Side-chain substitutions in a minibinder against a response regulator

The binder covered one face of a target helix, largely nonpolar, together with neighbouring loops bearing aspartates and the start of another helix. The target was a two-component system response regulator from Leptolyngbyaceae, possibly a single domain of it.

Target sequence: MYTVLIIDDDFSIRIATQASIEIVAGWKTLLAASGAEGLTIAQAESPDVILLDVMMPEMDGVTTLRHLRSHPATRSIPVILFTSAIPESDPRVFSELSILGIISKPFDATELVEQMQALLQEKKYSGGQFA

Starting minibinder, 71 residues: QDFDEFLEALERFREFMEEFRKEQPEELREAIRARRSGRISDGEFIRKLRRLARAFWWLQRLARRIERRAQ

Here is the predicted structure of the unmutated complex.
């Protein structure tokens, strides 16, 4: 059982994502509408994983990730990037950013949960906190 | 058992749909207001509409997954 913090500025996508995770996986969710709100909730609630939108206004997902990694309360929380496009596949960039992986939008609810489960299982025993 | 799990999923889905129904009209009205005032571009507005349509599509597919559990 995981608690997932969803950070996404679009209400419609945020709710659809929440519904998918809770109904398909039975996990708990927390919602943030911005990077700043996400940082506050991550510090207060210590979620097991963060699903983080890359393309947000004001504070984008990369900036949000850097802030998460700079704060002691949140630096260890696994982060999955949730994006509309598949970023380039340079593993050094993702190792430097300390992400668990990337899930593309759009997708259906089953694919979201399956990809999240696969990434979380690999992290658990694959040789590193963010491997 | 399986039917109880189906009913629980259906009730959670109903709760999400109710929240979506309550709040989405306000989100759309604010987007329209922002476009009329020039706070967002035509392109930004169209992208918002596409995200709304995609969220409905996701929720519809989730409903079909729940329905299949009843079989």
């Amino acid at each position: 059982m995981y608690t997932v913090l969803i950070i996404d500025d679009d209400f419609s996508i945020r709710i659809a994502t929440q519904a998918s995770i809770e109904i398909v996986a039975g996990w708990k969710t927390l919602l943030a509408a911005s990077g700043a709100e996400g940082l506050t909730i991550a510090q207060a609630e210590s979620p097991d994983v963060i699903l983080l939108d890359v393309m947000m206004p004001e504070m984008d997902g990369v900036t949000t990730l850097r802030h998460l990694r700079s704060h002691p309360a949140t630096r260890s929380i696994p982060v999955i990037l949730f994006t509309s496009a598949i970023p380039e596949s340079d593993p050094r960039v993702f190792s430097e950013l300390s992400i668990l992986g990337i899930i593309s939008k759009p997708f259906d609810a089953t694919e979201l949960v399956e990809q999240m489960q696969a990434l979380l299982q690999e992290k658990k025993y694959s040789g590193g906190q963010f491997a | 058992q399986d039917f109880d799990e189906f009913l629980e999923a259906l009730e959670r889905f109903r709760e999400f749909m109710e929240e979506f129904r309550k709040e989405q009209p306000e989100e759309l009205r604010e987007a329209i207001r922002a476009r009329r005032s020039g706070r967002i571009s035509d392109g930004e507005f169209i992208r918002k509409l596409r995200r709304l349509a995609r969220a409905f599509w996701w929720l519809q597919r989730l409903a079909r997954r729940i329905e299949r559990r009843a079989q």

Both binder helices lay against the target helix containing F11 to V24, and helix 2 also reached target D10 and D108. All structures and effects described here came from computation, not from experiment. Each variant was built from and compared with the reference, meaning the best design so far, initially the starting sequence.

1. F to P at position 13, with I to L at position 66, was predicted to be strongly damaging. The original residues touched target I23 from different helices, and the variant could not be placed reliably on the target. Proline probably disrupted helix 1, although the two effects were not separated.

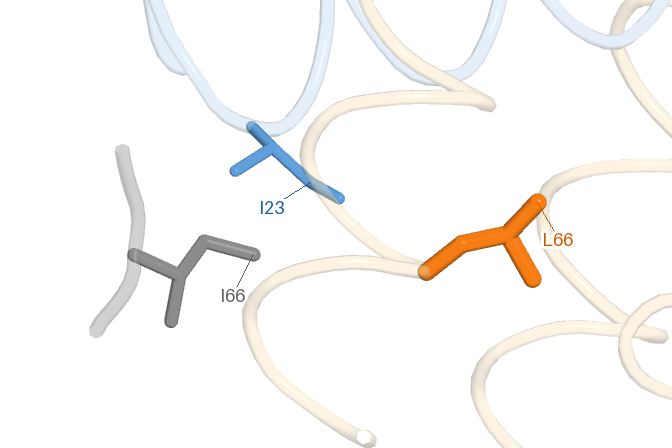
I to L at position 66 near target I23, overlaid on the reference pose, with the old side chain gray, the new one orange and target residues blue. Each close-up shows one of several predicted models, with close polar atoms joined by dashes; the text goes by what most predictions agree on, which may be fewer bonds.

2. A to G at position 55 was predicted to be severely damaging. The alanine, in helix 2, had rested against target S12, and no dependable complex emerged without it. Glycine removes the contacting methyl group and makes a helix more flexible, and either could have mattered.

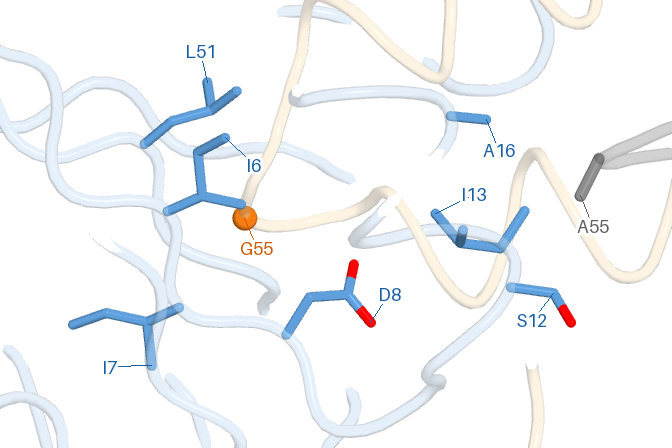
A to G at position 55, overlaid on the reference pose near target S12, I13 and A16.

3. Combining K to H at position 48 with R to P at position 54 was highly damaging in the prediction. Binder K48 had formed a salt bridge with target D10, whereas binder R54 had no consistent partner. The binding mode became uncertain, plausibly through lost charge, a proline within helix 2, or both.

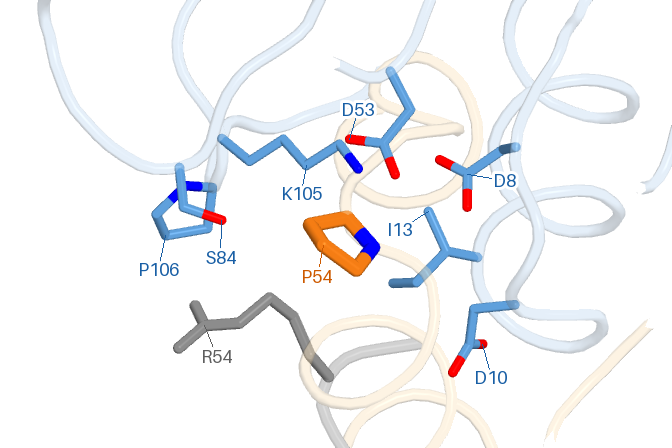
R to P at position 54, overlaid on the reference pose near target I13, S84 and K105.

4. E to S at position 23 and W to F at position 58 were together predicted to be very damaging. The glutamate had lain against target F11, and the tryptophan against target A16, F82, P106 and F107. Both replacements were smaller, but with no reliable pose, neither could be singled out.

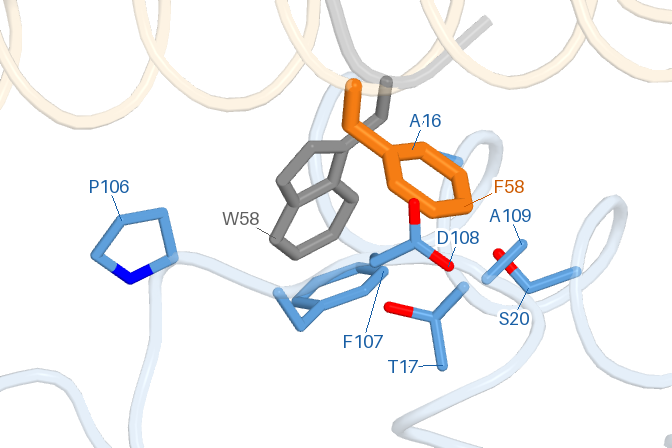
W to F at position 58, with target A16, P106 and F107.

5. For E to Y at position 23, the predicted effect was strongly damaging. An aromatic ring might seem a natural partner for target F11, which the glutamate had touched, yet no convincing complex resulted. The ring may have fitted this site poorly.

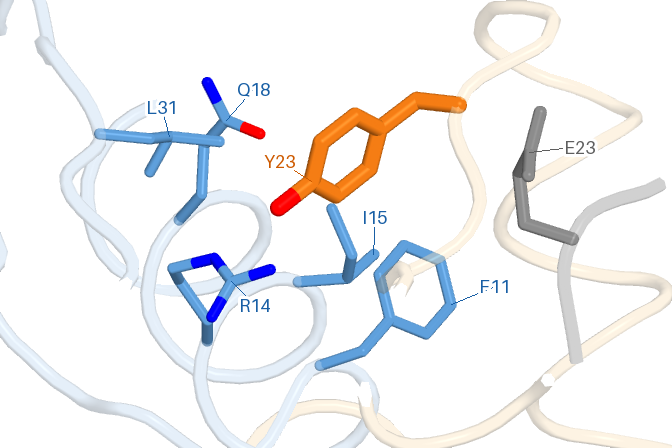
E to Y at position 23, overlaid on the reference pose near target F11, R14 and I15.

6. A to L at position 9, with F to Q at position 20, was computed to be severely damaging. On helix 1, the alanine had only grazed target I23, while the phenylalanine had covered target S12 and I15. The variant had no clear placement, perhaps because a polar amide replaced that ring, though the leucine may have contributed.

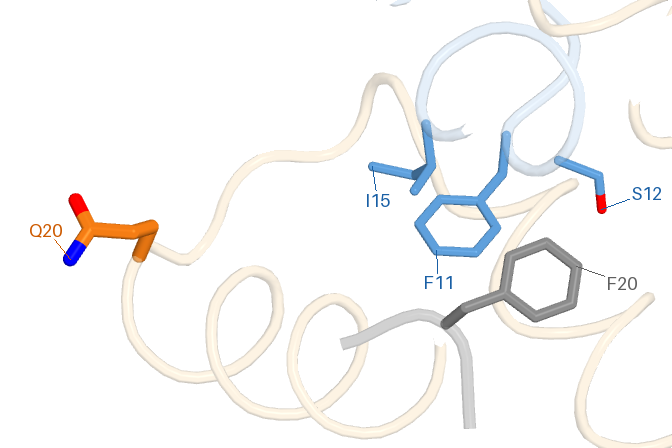
F to Q at position 20, overlaid on the reference pose near target F11, S12 and I15.

7. On its own, W to F at position 58 was predicted to be highly damaging. This part of variant 4 was thus enough to leave the pose unresolved. Phenylalanine's smaller, rigid ring presumably could not reproduce the tryptophan's fit between target A16 and F107.

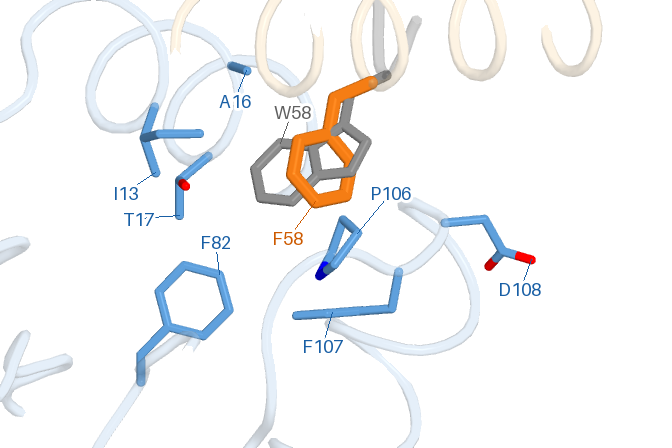
W to F at position 58, with target A16, F82, P106 and F107.

8. F to V at position 20 came out as strongly damaging in the prediction. No trustworthy arrangement replaced the one in which the ring met target S12 and I15. Valine is nonpolar but short and less suited to helices, suggesting that hydrophobicity alone was insufficient.

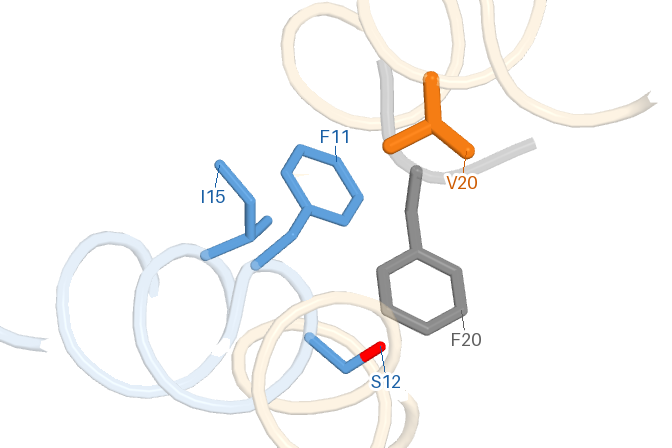
F to V at position 20, overlaid on the reference pose near target F11, S12 and I15.

9. K to G at position 48 was predicted to be very damaging. Glycine could not keep the salt bridge to target D10, and the binder's placement became doubtful. As in variant 3, charge loss coincided with a residue that destabilizes helices, so the cause remained ambiguous.

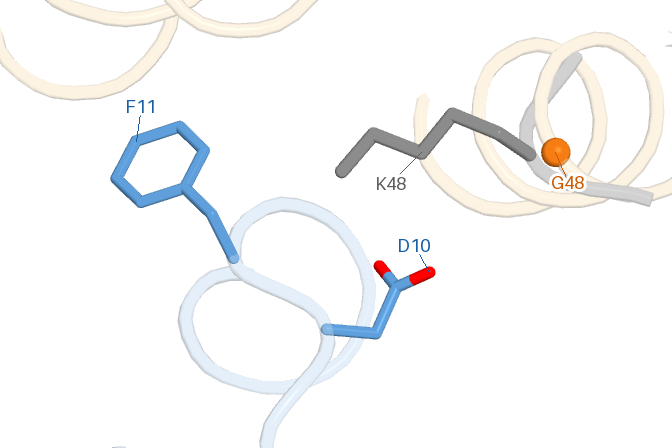
K to G at position 48, with target D10 and F11.

10. Pairing E to S at position 27 with R to Y at position 61 was predicted to be severely damaging. The glutamate had touched target F11, and the arginine had formed a salt bridge with target D108. Losing that charge pair might explain the absence of a clear pose, but neither substitution was tested alone.

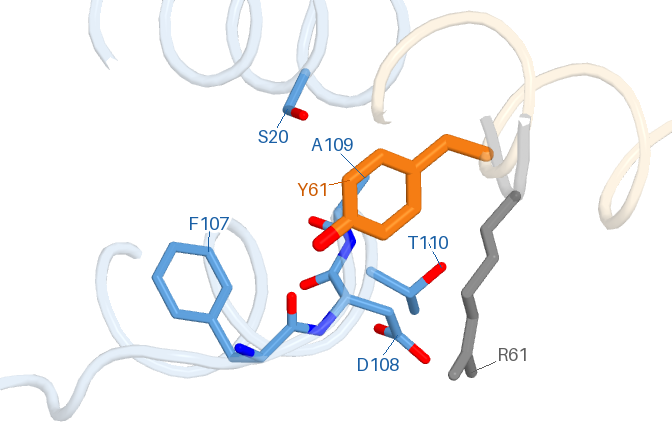
R to Y at position 61, overlaid on the reference pose near target F107, D108 and T110.

11. F to Y at position 16 was computed to be highly damaging. The phenylalanine had nestled among target Q18, A19, E22 and I23, and one added hydroxyl left the complex undefined. The site may have lacked room or a hydrogen-bond partner for it.

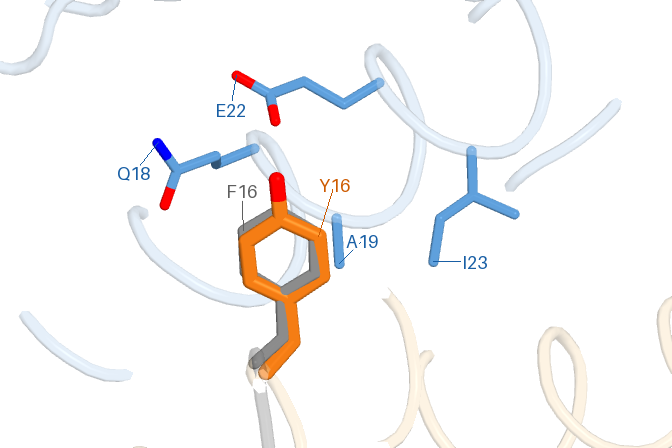
F to Y at position 16, with target Q18, A19, E22 and I23.

12. R to Y at position 65 was predicted to be advantageous. The tyrosine, in helix 2, kept the arginine's contacts with target V24 and T110 but lost its hydrogen bond to the latter, while binder L62 gained contact with target S20. A neutral ring probably suited this partly nonpolar patch better than a charge. This variant became the reference.

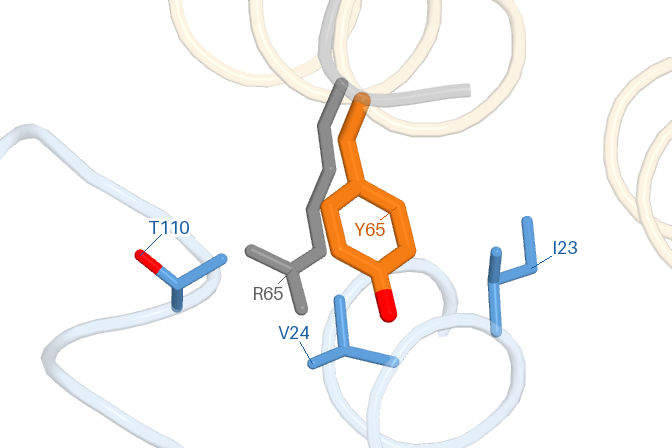
R to Y at position 65, with target I23, V24 and T110.

13. L to I at position 59, with R to K at position 61, was predicted to be strongly damaging. The leucine had touched target A16 and the arginine had paired with target D108, but neither replacement held a consistent contact. Binder W58 also lost contact with target D108. Shape and reach apparently mattered even within a chemical class, though the individual effects were unknown.

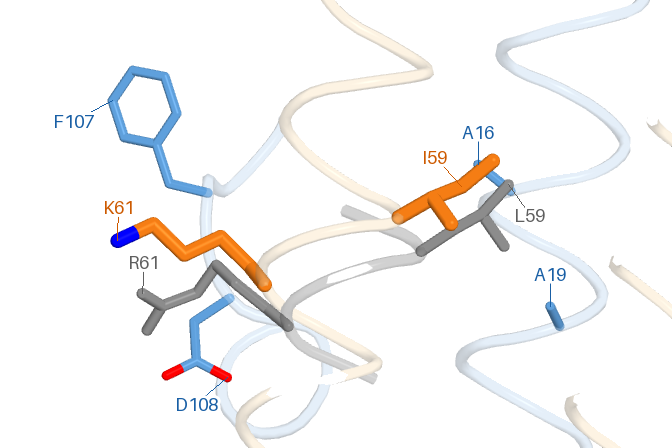
L to I at position 59 and R to K at position 61, with target A16 and D108.

14. The predicted effect of E to L at position 23 was very damaging. Leucine still touched target F11, while binder R51 lost contact with target I13. These modest changes did not explain so large an effect.

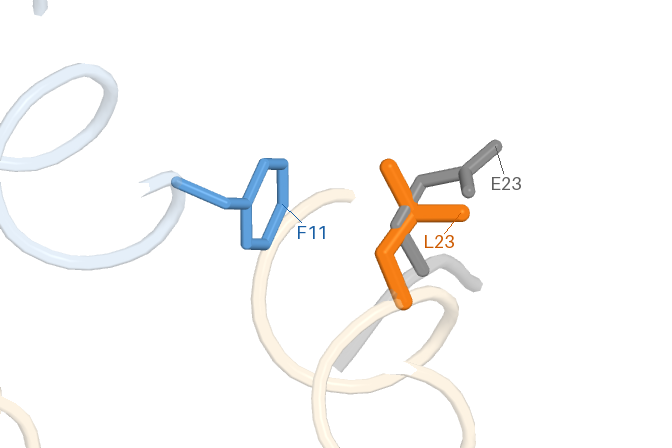
E to L at position 23, with target F11.

15. R to Y at position 54 and A to N at position 55 were jointly predicted to be severely damaging. In the reference, the arginine met target F107 and the alanine met target S12; the variant had no credible pose. Asparagine may have crowded a close approach to the target helix, although the tyrosine could also have been responsible.

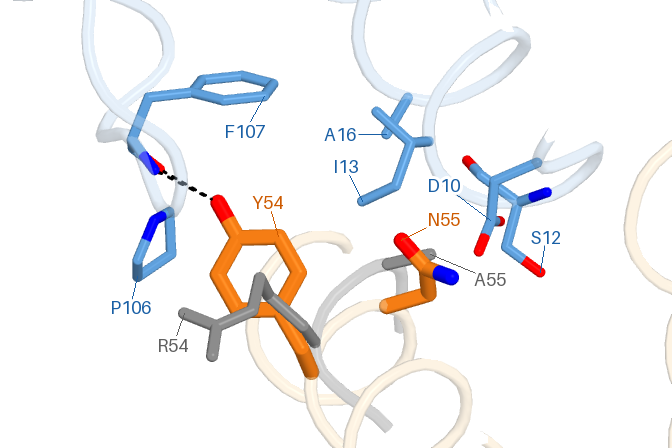
R to Y at position 54 and A to N at position 55, with target S12, I13 and F107.

16. E to K at position 27, with W to M at position 58, was predicted to be strongly advantageous. Lysine kept the contact with target F11 and gave up a hydrogen bond to target S12, but removed a negative charge near target D10. Methionine lay against target A16 and T17, replacing the tryptophan's broader packing and its hydrogen bond to the backbone of target F107. Binder R51 exchanged its salt bridge to target D10 for bridges to target D9 and D53, plus a hydrogen bond to the backbone of target M55. Relieved repulsion, a flexible side chain fitting where phenylalanine had not, or both could explain the gain. Both substitutions were carried into the new reference.

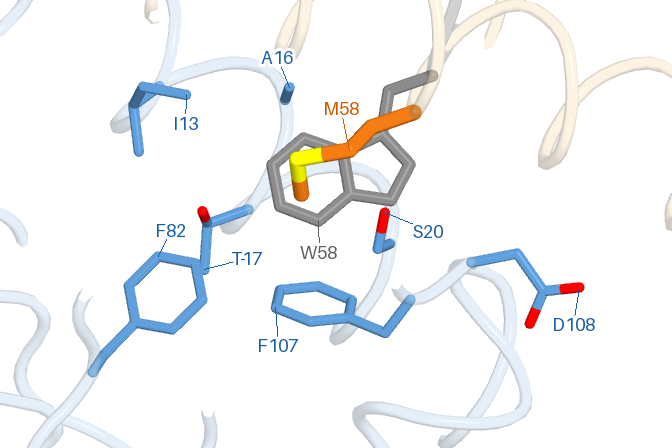
W to M at position 58, with target A16, T17, F82 and F107.

17. R to D at position 54, with L to W at position 62, was highly damaging in the prediction. Aspartate kept contact with target K105, lost target I13 and hydrogen-bonded to target S84. Tryptophan kept target A19 and I23, lost target A109 and hydrogen-bonded to target S20 and the backbone of target A16. The binder shifted, separating its F13 from target I23 and moving its F16 from target Q18 and A19 to target S12 and A16. The new hydrogen bonds seemingly did not compensate for the displaced packing.

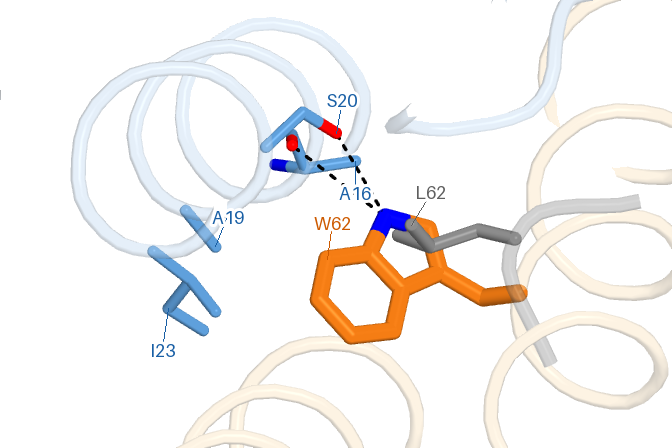
L to W at position 62, with the old binder overlaid on the new pose near target A16, A19, S20 and I23.

18. F to W at position 16 plus L to D at position 59 was predicted to be very damaging. The variant could not be positioned with confidence. The larger ring may have crowded the site around target A19, while aspartate would have put a charge where leucine had covered the nonpolar target A16.

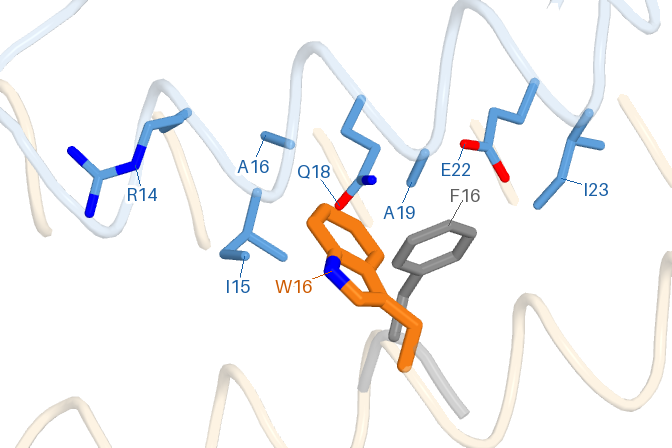
F to W at position 16, overlaid on the reference pose near target Q18, A19, E22 and I23.

19. R to T at position 51 was predicted to be tolerated, with essentially no change. Threonine retained contact with target D10 and I13 but lost the salt bridges to target D9 and D53 and the hydrogen bond to target M55. Binder Q24 lost its hydrogen bond to target S12, and binder R54 traded contact with target K105 for a hydrogen bond to target S84. The arginine's polar network therefore appeared dispensable, making it a doubtful explanation for variant 16. The reference was kept.

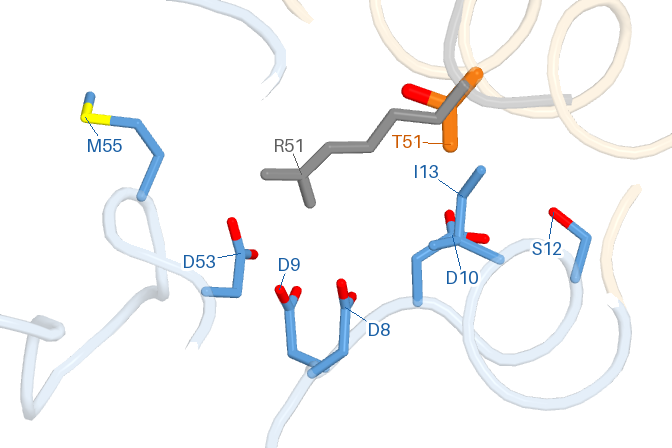
R to T at position 51, with target D9, D10, I13, D53 and M55.

The best design overall was variant 16, predicted to be far better than the start. It carried E to K at position 27, W to M at position 58 and R to Y at position 65.

Final sequence: QDFDEFLEALERFREFMEEFRKEQPEKLREAIRARRSGRISDGEFIRKLRRLARAFWMLQRLARYIERRAQ

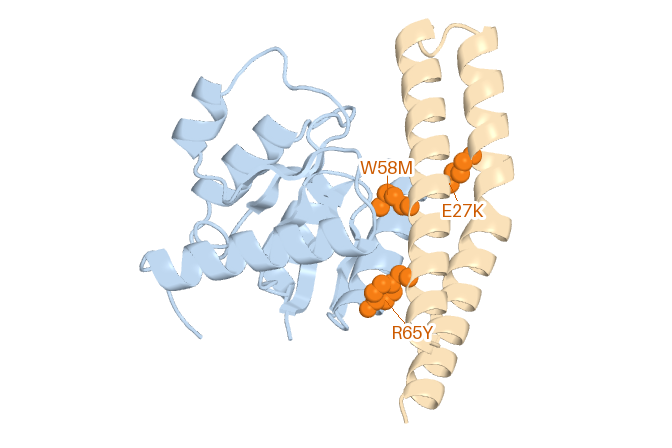
The final complex, with the target pale blue, the binder pale orange and the side chains that differ from the start as orange spheres.

Against this target, the predictions favored closely fitted nonpolar side chains along the central target helix: binder F16 and F20 on helix 1, and a small A55 on helix 2. Binder F13, L59, L62 and I66 completed that surface, and binder R61 paired with target D108, although these were changed only in double substitutions. Tyrosine was preferred to arginine at binder position 65, beside target V24. Binder K27 and M58 were favored as a pair, suggesting a flexible nonpolar side chain over target A16 and T17, and no negative charge beside target D10. Binder E23 and K48 were best left alone, whereas position 51 accepted threonine.

The predictions disfavored variants that put glycine or proline into the helices, altered the phenylalanines at binder positions 16 and 20, or brought polar groups to nonpolar contacts. Chemical similarity did not make a substitution safe, and added hydrogen bonds did not guarantee a better predicted interface.